A protein surface that mixes charged and oily side chains poses an awkward problem: a binder must cover the nonpolar patches without stripping water from polar groups and leaving them unpartnered. Here that surface belonged to the circadian clock protein KaiB from Betaproteobacteria, and the binder was a nanobody. All structures, and all gains, losses and ties in binding, were computed rather than measured.

KaiB target: MGEHGKFKYRFLLYVTGRTPRSLRACANLRHICEQYLGGEGIAYELSLIDILEHPELAETAHILATPAMIRTAPPPVCRIIGDLSDAAKVLAALGILDSDLPSGPSHKENMP

Starting nanobody: QVQLVESGGGVVQAGGSLRLSCAASGSGLRFDTMAWYRQAPGNVRRLVAAISRDGRKINYEDSVRGRFTISRDNAENTVSLQMNSLKPEDTAIYYCNVEATNIITGIITWSWGQGTQVTVSS

This is the structural model for those sequences.
Amino acid sequence: MGEHGKFKYRFLLYVTGRTPRSLRACANLRHICEQYLGGEGIAYELSLIDILEHPELAETAHILATPAMIRTAPPPVCRIIGDLSDAAKVLAALGILDSDLPSGPSHKENMP
Amino acid sequence: QVQLVESGGGVVQAGGSLRLSCAASGSGLRFDTMAWYRQAPGNVRRLVAAISRDGRKINYEDSVRGRFTISRDNAENTVSLQMNSLKPEDTAIYYCNVEATNIITGIITWSWGQGTQVTVSS
Repeated sequence: MGEHGKFKYRFLLYVTGRTPRSLRACANLRHICEQYLGGEGIAYELSLIDILEHPELAETAHILATPAMIRTAPPPVCRIIGDLSDAAKVLAALGILDSDLPSGPSHKENMP
Repeated sequence: QVQLVESGGGVVQAGGSLRLSCAASGSGLRFDTMAWYRQAPGNVRRLVAAISRDGRKINYEDSVRGRFTISRDNAENTVSLQMNSLKPEDTAIYYCNVEATNIITGIITWSWGQGTQVTVSS
């Protein structure tokens, strides 16, 4: 009887309105999380924040451009701007990889 | 935050049936789309079935259409998956996924259950 890994990733995706670009960014992030976290049994949670509905939340988080993804857990906080269409870049920036990307492009070293 | 309790997995002979259940809870939340996904060994997690809040929009993966039935109980905030005529290829970990909207903030959150194993033996 082992304990599951207890990582809990939390992602906040900030968007401006419910546009096709916003929906694509959300779908891209959900797909990446399903494939690379869910497939490994890693717990995560994803929230979508529309700054037109809650501009004060964008101010508190210092959001200057959307779409913007913030991983608030685990530390340190990680931020990515854009529609998240390049899964390899997102994974590299999030530090999710254990050693190297298995089959995709090289994961490139620098975290944002 | 969202709490999810899954149940109903197990081992069954081919041709048998199982019913999965997932109860969602959380203060101040409206539960919108509820869904079941599954992940077979060595594969990505894939959608099995999804149901809208009012129950009027239901989607199934082609391989389960006619054998599986998704339903929900909005009084209990529970989504269920009735799985009939089970085949060995249905063997997988099944995951509940729930879309919840905070009624005060409007923040939409997608949360996963812990997964429950379904094993169909020939």

Residues are numbered sequentially along each chain, not by an antibody scheme. Every mutation was in the nanobody's third hypervariable loop, CDR3.

## Mutant 1: S111Y

S111 had no contacts that could be assigned, because the starting nanobody could not be placed reliably on KaiB. With that design as the baseline, S111Y greatly raised predicted affinity. The complex became well defined, with the tyrosine lying against KaiB's E45. A broad ring can cover a glutamate's methylene groups as serine cannot, which may explain the gain. This mutant became the running best.

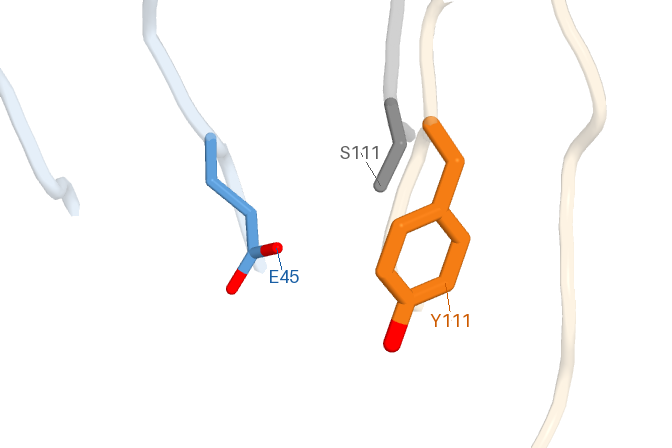
S111Y near KaiB's E45, with the old side chain in gray, the new one in orange and target residues in blue. In every panel, a dashed line is a polar contact in that particular model; the text follows the consensus of the predictions, so the two can differ.

## Mutant 2: N97S

N97 only grazed KaiB's R30. Following N97S, predicted binding was reduced. Serine kept no consistent contact with the target, so even the asparagine's marginal reach may have been useful.

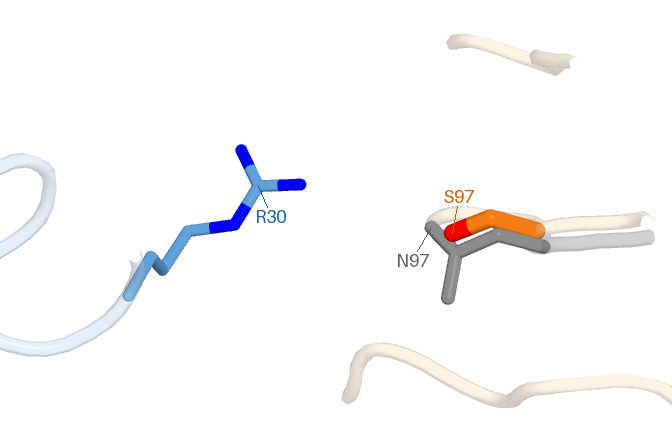
N97S near KaiB's R30.

## Mutant 3: N97Y

The same asparagine, at the fringe of KaiB's R30, was next enlarged. In this binder, N97Y sharply reduced predicted binding, and no reliable binding mode emerged. With both a smaller and a larger residue faring worse, asparagine's size may have suited the space or supported the loop's shape.

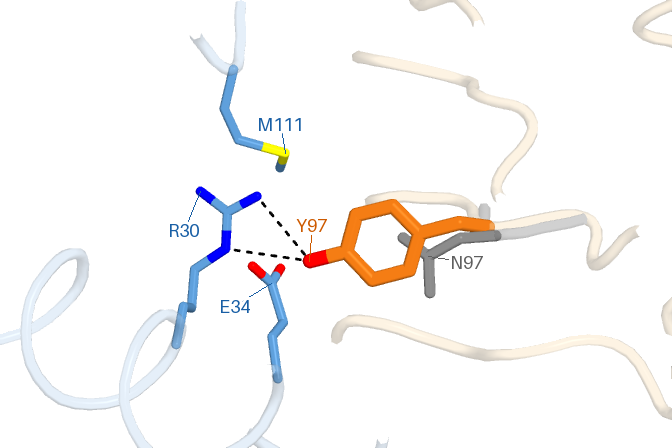
N97Y with KaiB's R30, E34 and M111.

## Mutant 4: T109V

T109 rested against KaiB's E45 and hydrogen-bonded to its S47. Relative to the running best, T109V greatly lowered predicted affinity, leaving the placement uncertain. Valine is nearly threonine's shape, with a methyl in place of the hydroxyl, so the lost hydrogen bond was the likely cause.

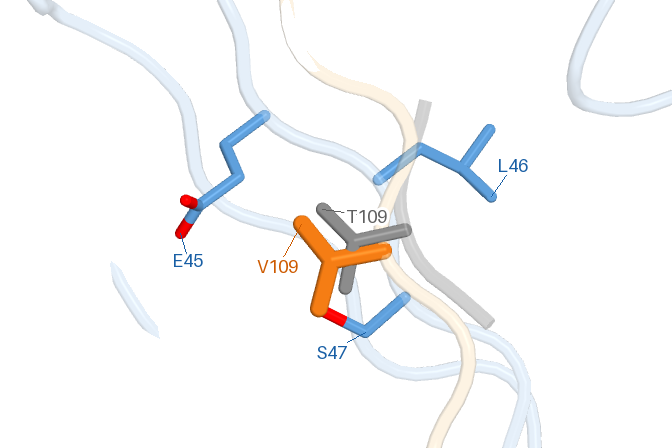
T109V with KaiB's E45, L46 and S47.

## Mutant 5: W110P

W110 nestled against KaiB's C26, R30, L46 and L48, and its backbone hydrogen-bonded to that of L46. Following W110P, modelled binding was much weaker, and the nanobody had no dependable position. Proline removes both the large ring and the backbone NH used in strand pairing; either loss could have been responsible.

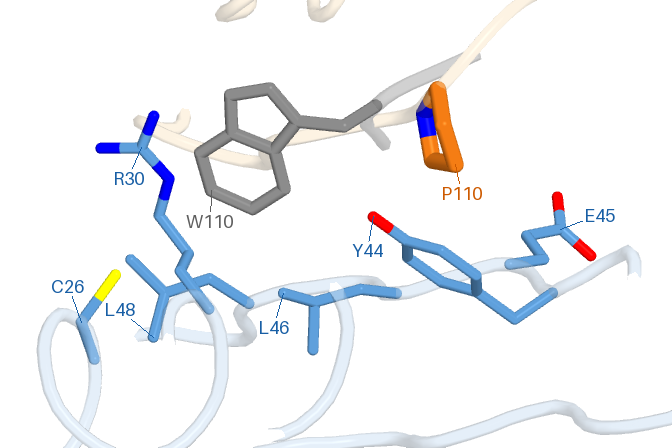
W110P with KaiB's C26, R30, Y44, E45, L46 and L48.

## Mutant 6: T109L

Leucine replaced the threonine that touched KaiB's E45 and bonded to S47. In this binder, T109L cut predicted binding severely, and the complex was unresolved. As with valine, a hydrocarbon apparently could not stand in for a hydroxyl beside these polar residues.

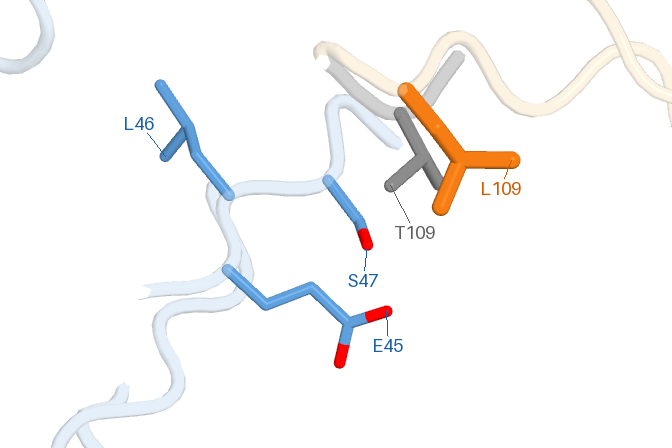
T109L with KaiB's E45, L46 and S47.

## Mutant 7: G106D

G106 had only glancing contact with KaiB's R18, L48, E53 and H54. Against the running best, G106D raised predicted affinity. The aspartate leaned on H54 and hydrogen-bonded to it, a plausible source of the gain, since a carboxylate readily accepts a bond from histidine. S111Y/G106D became the running best.

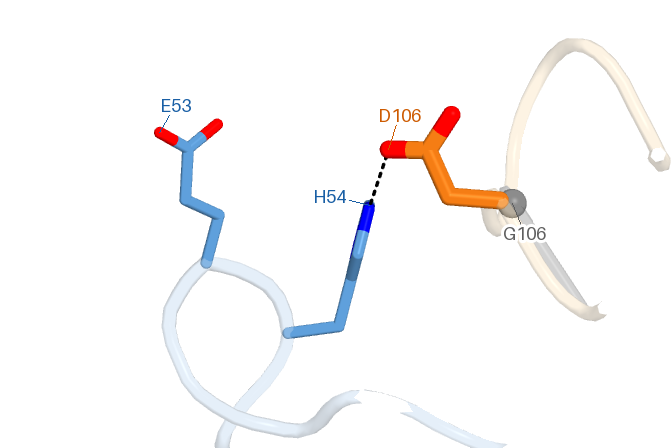
G106D with KaiB's E53 and H54.

## Mutant 8: I104V

I104 just brushed KaiB's H54. Following I104V, predicted binding was essentially unaltered. Valine brushed the same histidine, suggesting that the extra carbon contributed little. The running best kept isoleucine.

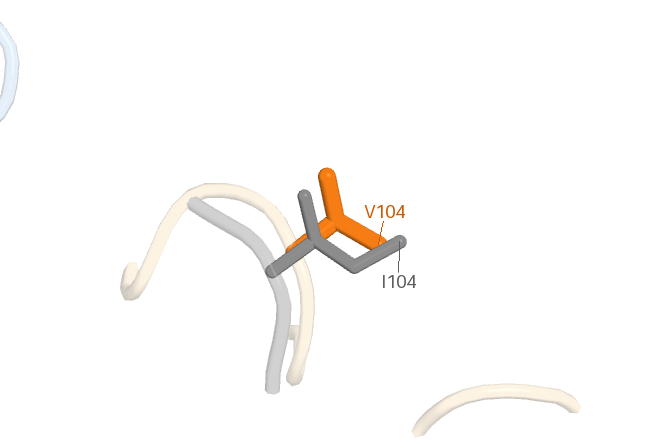
I104V, with no target residue close enough to be drawn.

## Mutant 9: D106N

D106 touched and hydrogen-bonded to KaiB's H54. In this binder, D106N reduced predicted binding. The asparagine lay against the target's E53 instead and bonded to R18 through its own backbone, while the nanobody's T105 settled against H54. These contacts apparently did not make up for the carboxylate's bond to the histidine.

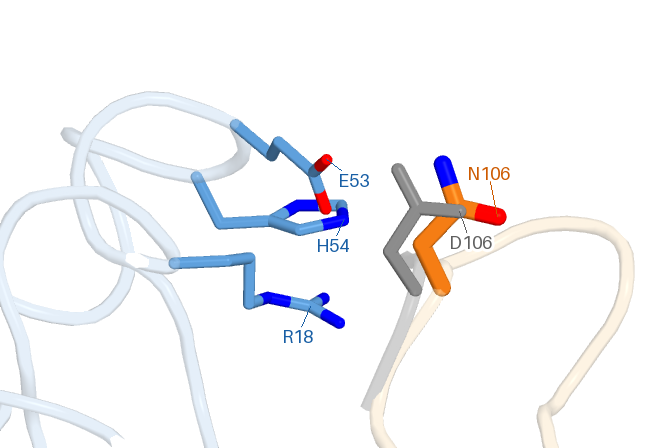
D106N with KaiB's R18, E53 and H54.

## Mutant 10: D106S

The aspartate bonded to KaiB's H54 was next shortened to serine. Compared with the running best, D106S lowered predicted affinity. Serine also lay against the target's E53 and missed H54. Glycine, asparagine and serine had all trailed aspartate, suggesting that its charge mattered beyond simple polarity.

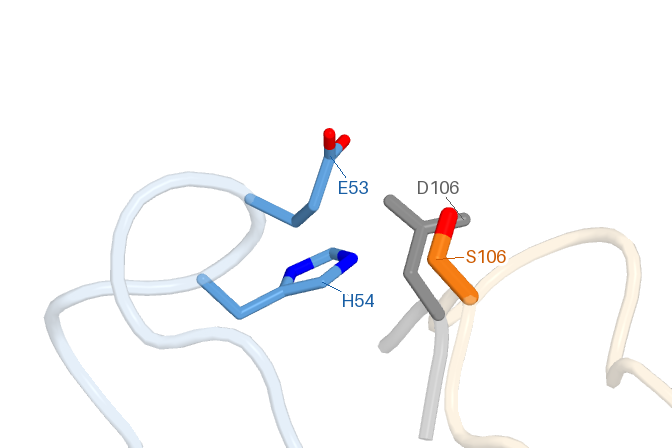
D106S with KaiB's E53 and H54.

## Mutant 11: I107F

I107 sat against KaiB's nonpolar I49 and L57. Following I107F, predicted binding was greatly reduced. Phenylalanine reached both residues, but the nanobody's D106 no longer pressed against H54. The bulkier ring may have disturbed its neighbour, although so modest a change in contacts does not fully explain the loss.

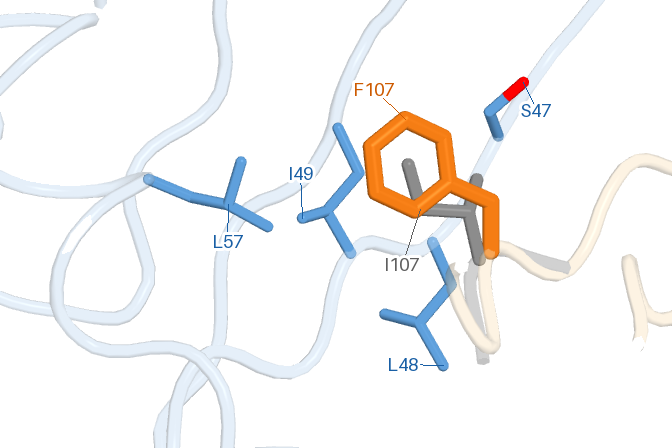
I107F with KaiB's S47, L48, I49 and L57.

## Mutant 12: I108P

I108 lay against KaiB's L48, and their backbones were hydrogen-bonded. In this binder, I108P markedly weakened predicted binding. A backbone bond survived, but the packing with L48 vanished and the nanobody shifted: its D106 lost H54, and its I107 traded L57 for H54. Proline's constrained backbone probably pulled the loop out of alignment.

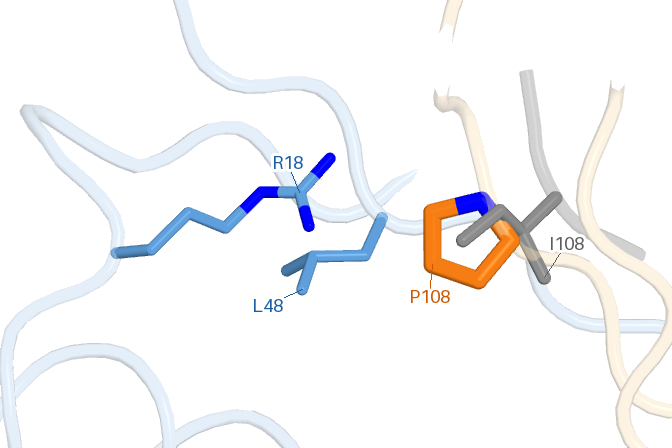
I108P with KaiB's R18 and L48.

## Mutant 13: Y111D

Y111 covered KaiB's E45. With the running best as the baseline, Y111D greatly lowered predicted affinity, and no trustworthy complex was found. Aspartate lacks the ring's surface and may also have been repelled by the glutamate.

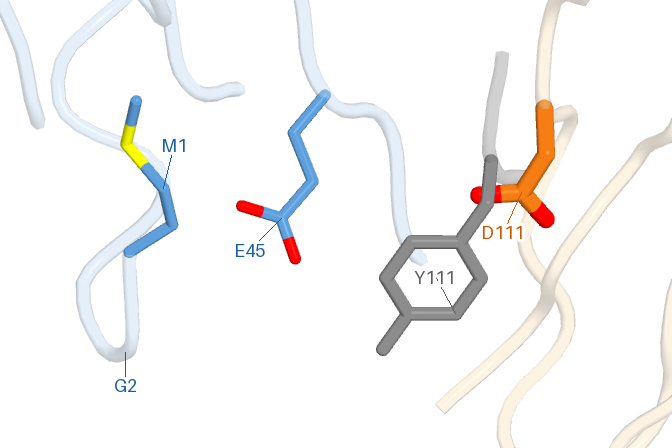
Y111D with KaiB's M1, G2 and E45.

## Mutant 14: T105D

T105 hydrogen-bonded to KaiB's H54 through its own backbone. Following T105D, predicted binding was enhanced. Aspartate made the same backbone bond, so the contacts did not explain the gain; extra negative charge near the histidine or a better loop shape might have contributed. S111Y/G106D/T105D became the running best.

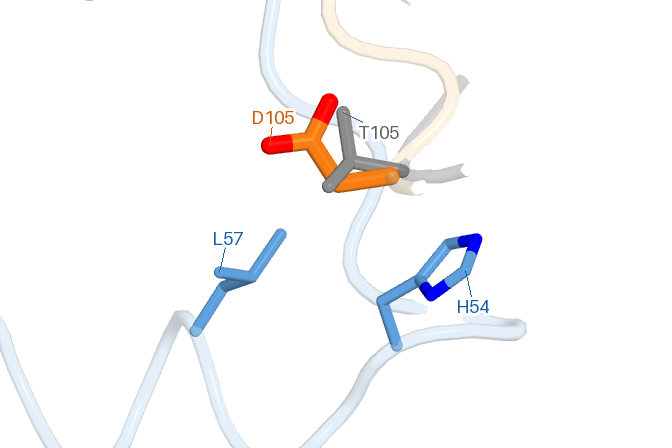
T105D with KaiB's H54 and L57.

## Mutant 15: T109I

T109, still against KaiB's E45 and bonded to S47, was changed to isoleucine. In this binder, T109I sharply reduced predicted binding, and the docking became unreliable. Isoleucine, like valine, retains threonine's branching near the backbone, which again pointed to the missing hydroxyl.

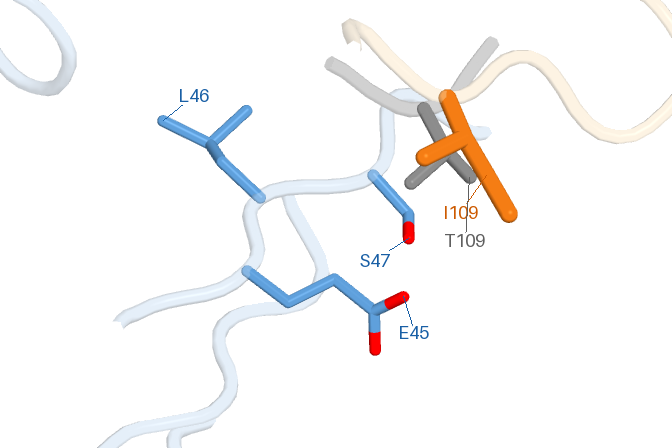
T109I with KaiB's E45, L46 and S47.

## Mutant 16: Y111W

The tyrosine over KaiB's E45 was exchanged for a larger aromatic. Relative to the running best, Y111W greatly lowered predicted affinity. Tryptophan met the target's F7 instead, while the nanobody's T109 lost E45 and merely touched S47 without a hydrogen bond. Aromatic character alone seemed insufficient, perhaps because the larger ring upset the neighbouring contacts.

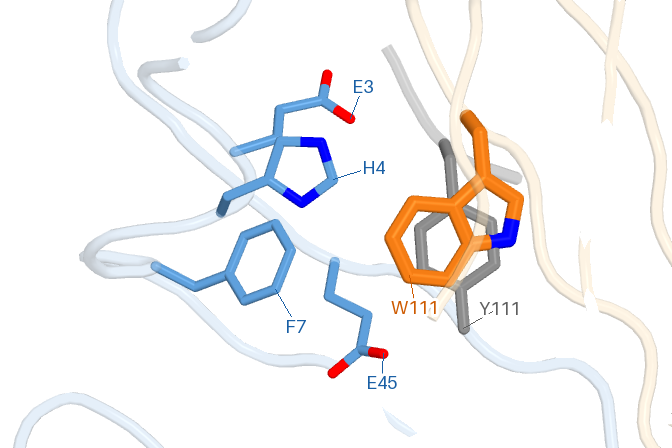
Y111W with KaiB's E3, H4, F7 and E45.

## Mutant 17: Y111S

Y111, resting on KaiB's E45, was returned to the original serine. Following Y111S, predicted binding was far weaker, and the placement was again uncertain. The aspartates at 105 and 106 apparently could not hold the complex without the tyrosine.

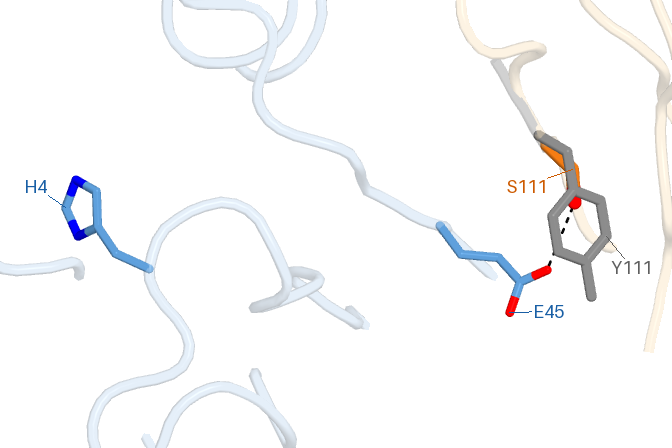
Y111S with KaiB's H4 and E45.

## What this target wants

The best design overall carried T105D/G106D/S111Y and was predicted to bind far better than the start, with a confidently modelled interface.

Final nanobody: QVQLVESGGGVVQAGGSLRLSCAASGSGLRFDTMAWYRQAPGNVRRLVAAISRDGRKINYEDSVRGRFTISRDNAENTVSLQMNSLKPEDTAIYYCNVEATNIIDDIITWYWGQGTQVTVSS

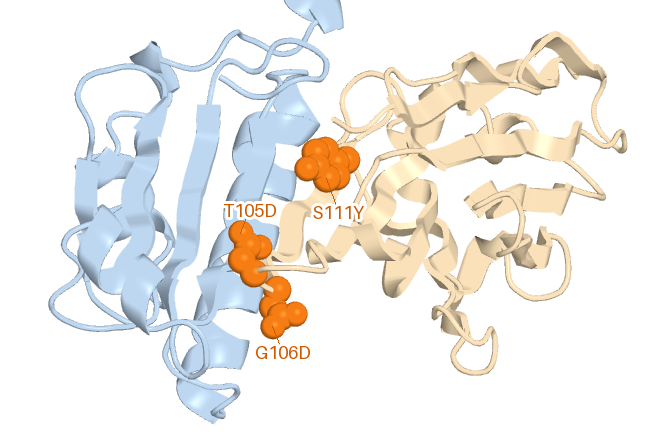
The final complex, with KaiB in pale blue, the nanobody in pale orange and the side chains that differ from the start as orange spheres.

The predictions favored a CDR3 running along KaiB's strand, with the nanobody's I108 and W110 pairing backbone to backbone with the target's L48 and L46. The framework added contacts that no mutation tested: the nanobody's Q1 with KaiB's E3, Y37 with E34, Q39 with G39, R45 with G38, and W112 with Y44.

Along the loop, the favored side chains were aspartates at 105 and 106 beside KaiB's H54, isoleucines at 107 and 108 against its nonpolar residues, and threonine at 109 to bond with its S47. Tryptophan at 110 reached both strand and helix, and tyrosine at 111 covered the target's E45. Asparagine was preferred at 97, while 104 tolerated valine. The predictions argued against proline at the paired positions, hydrocarbons at 109, neutral replacements at 106, a bulky ring at 97 or 107, and a small, acidic or oversized residue at 111.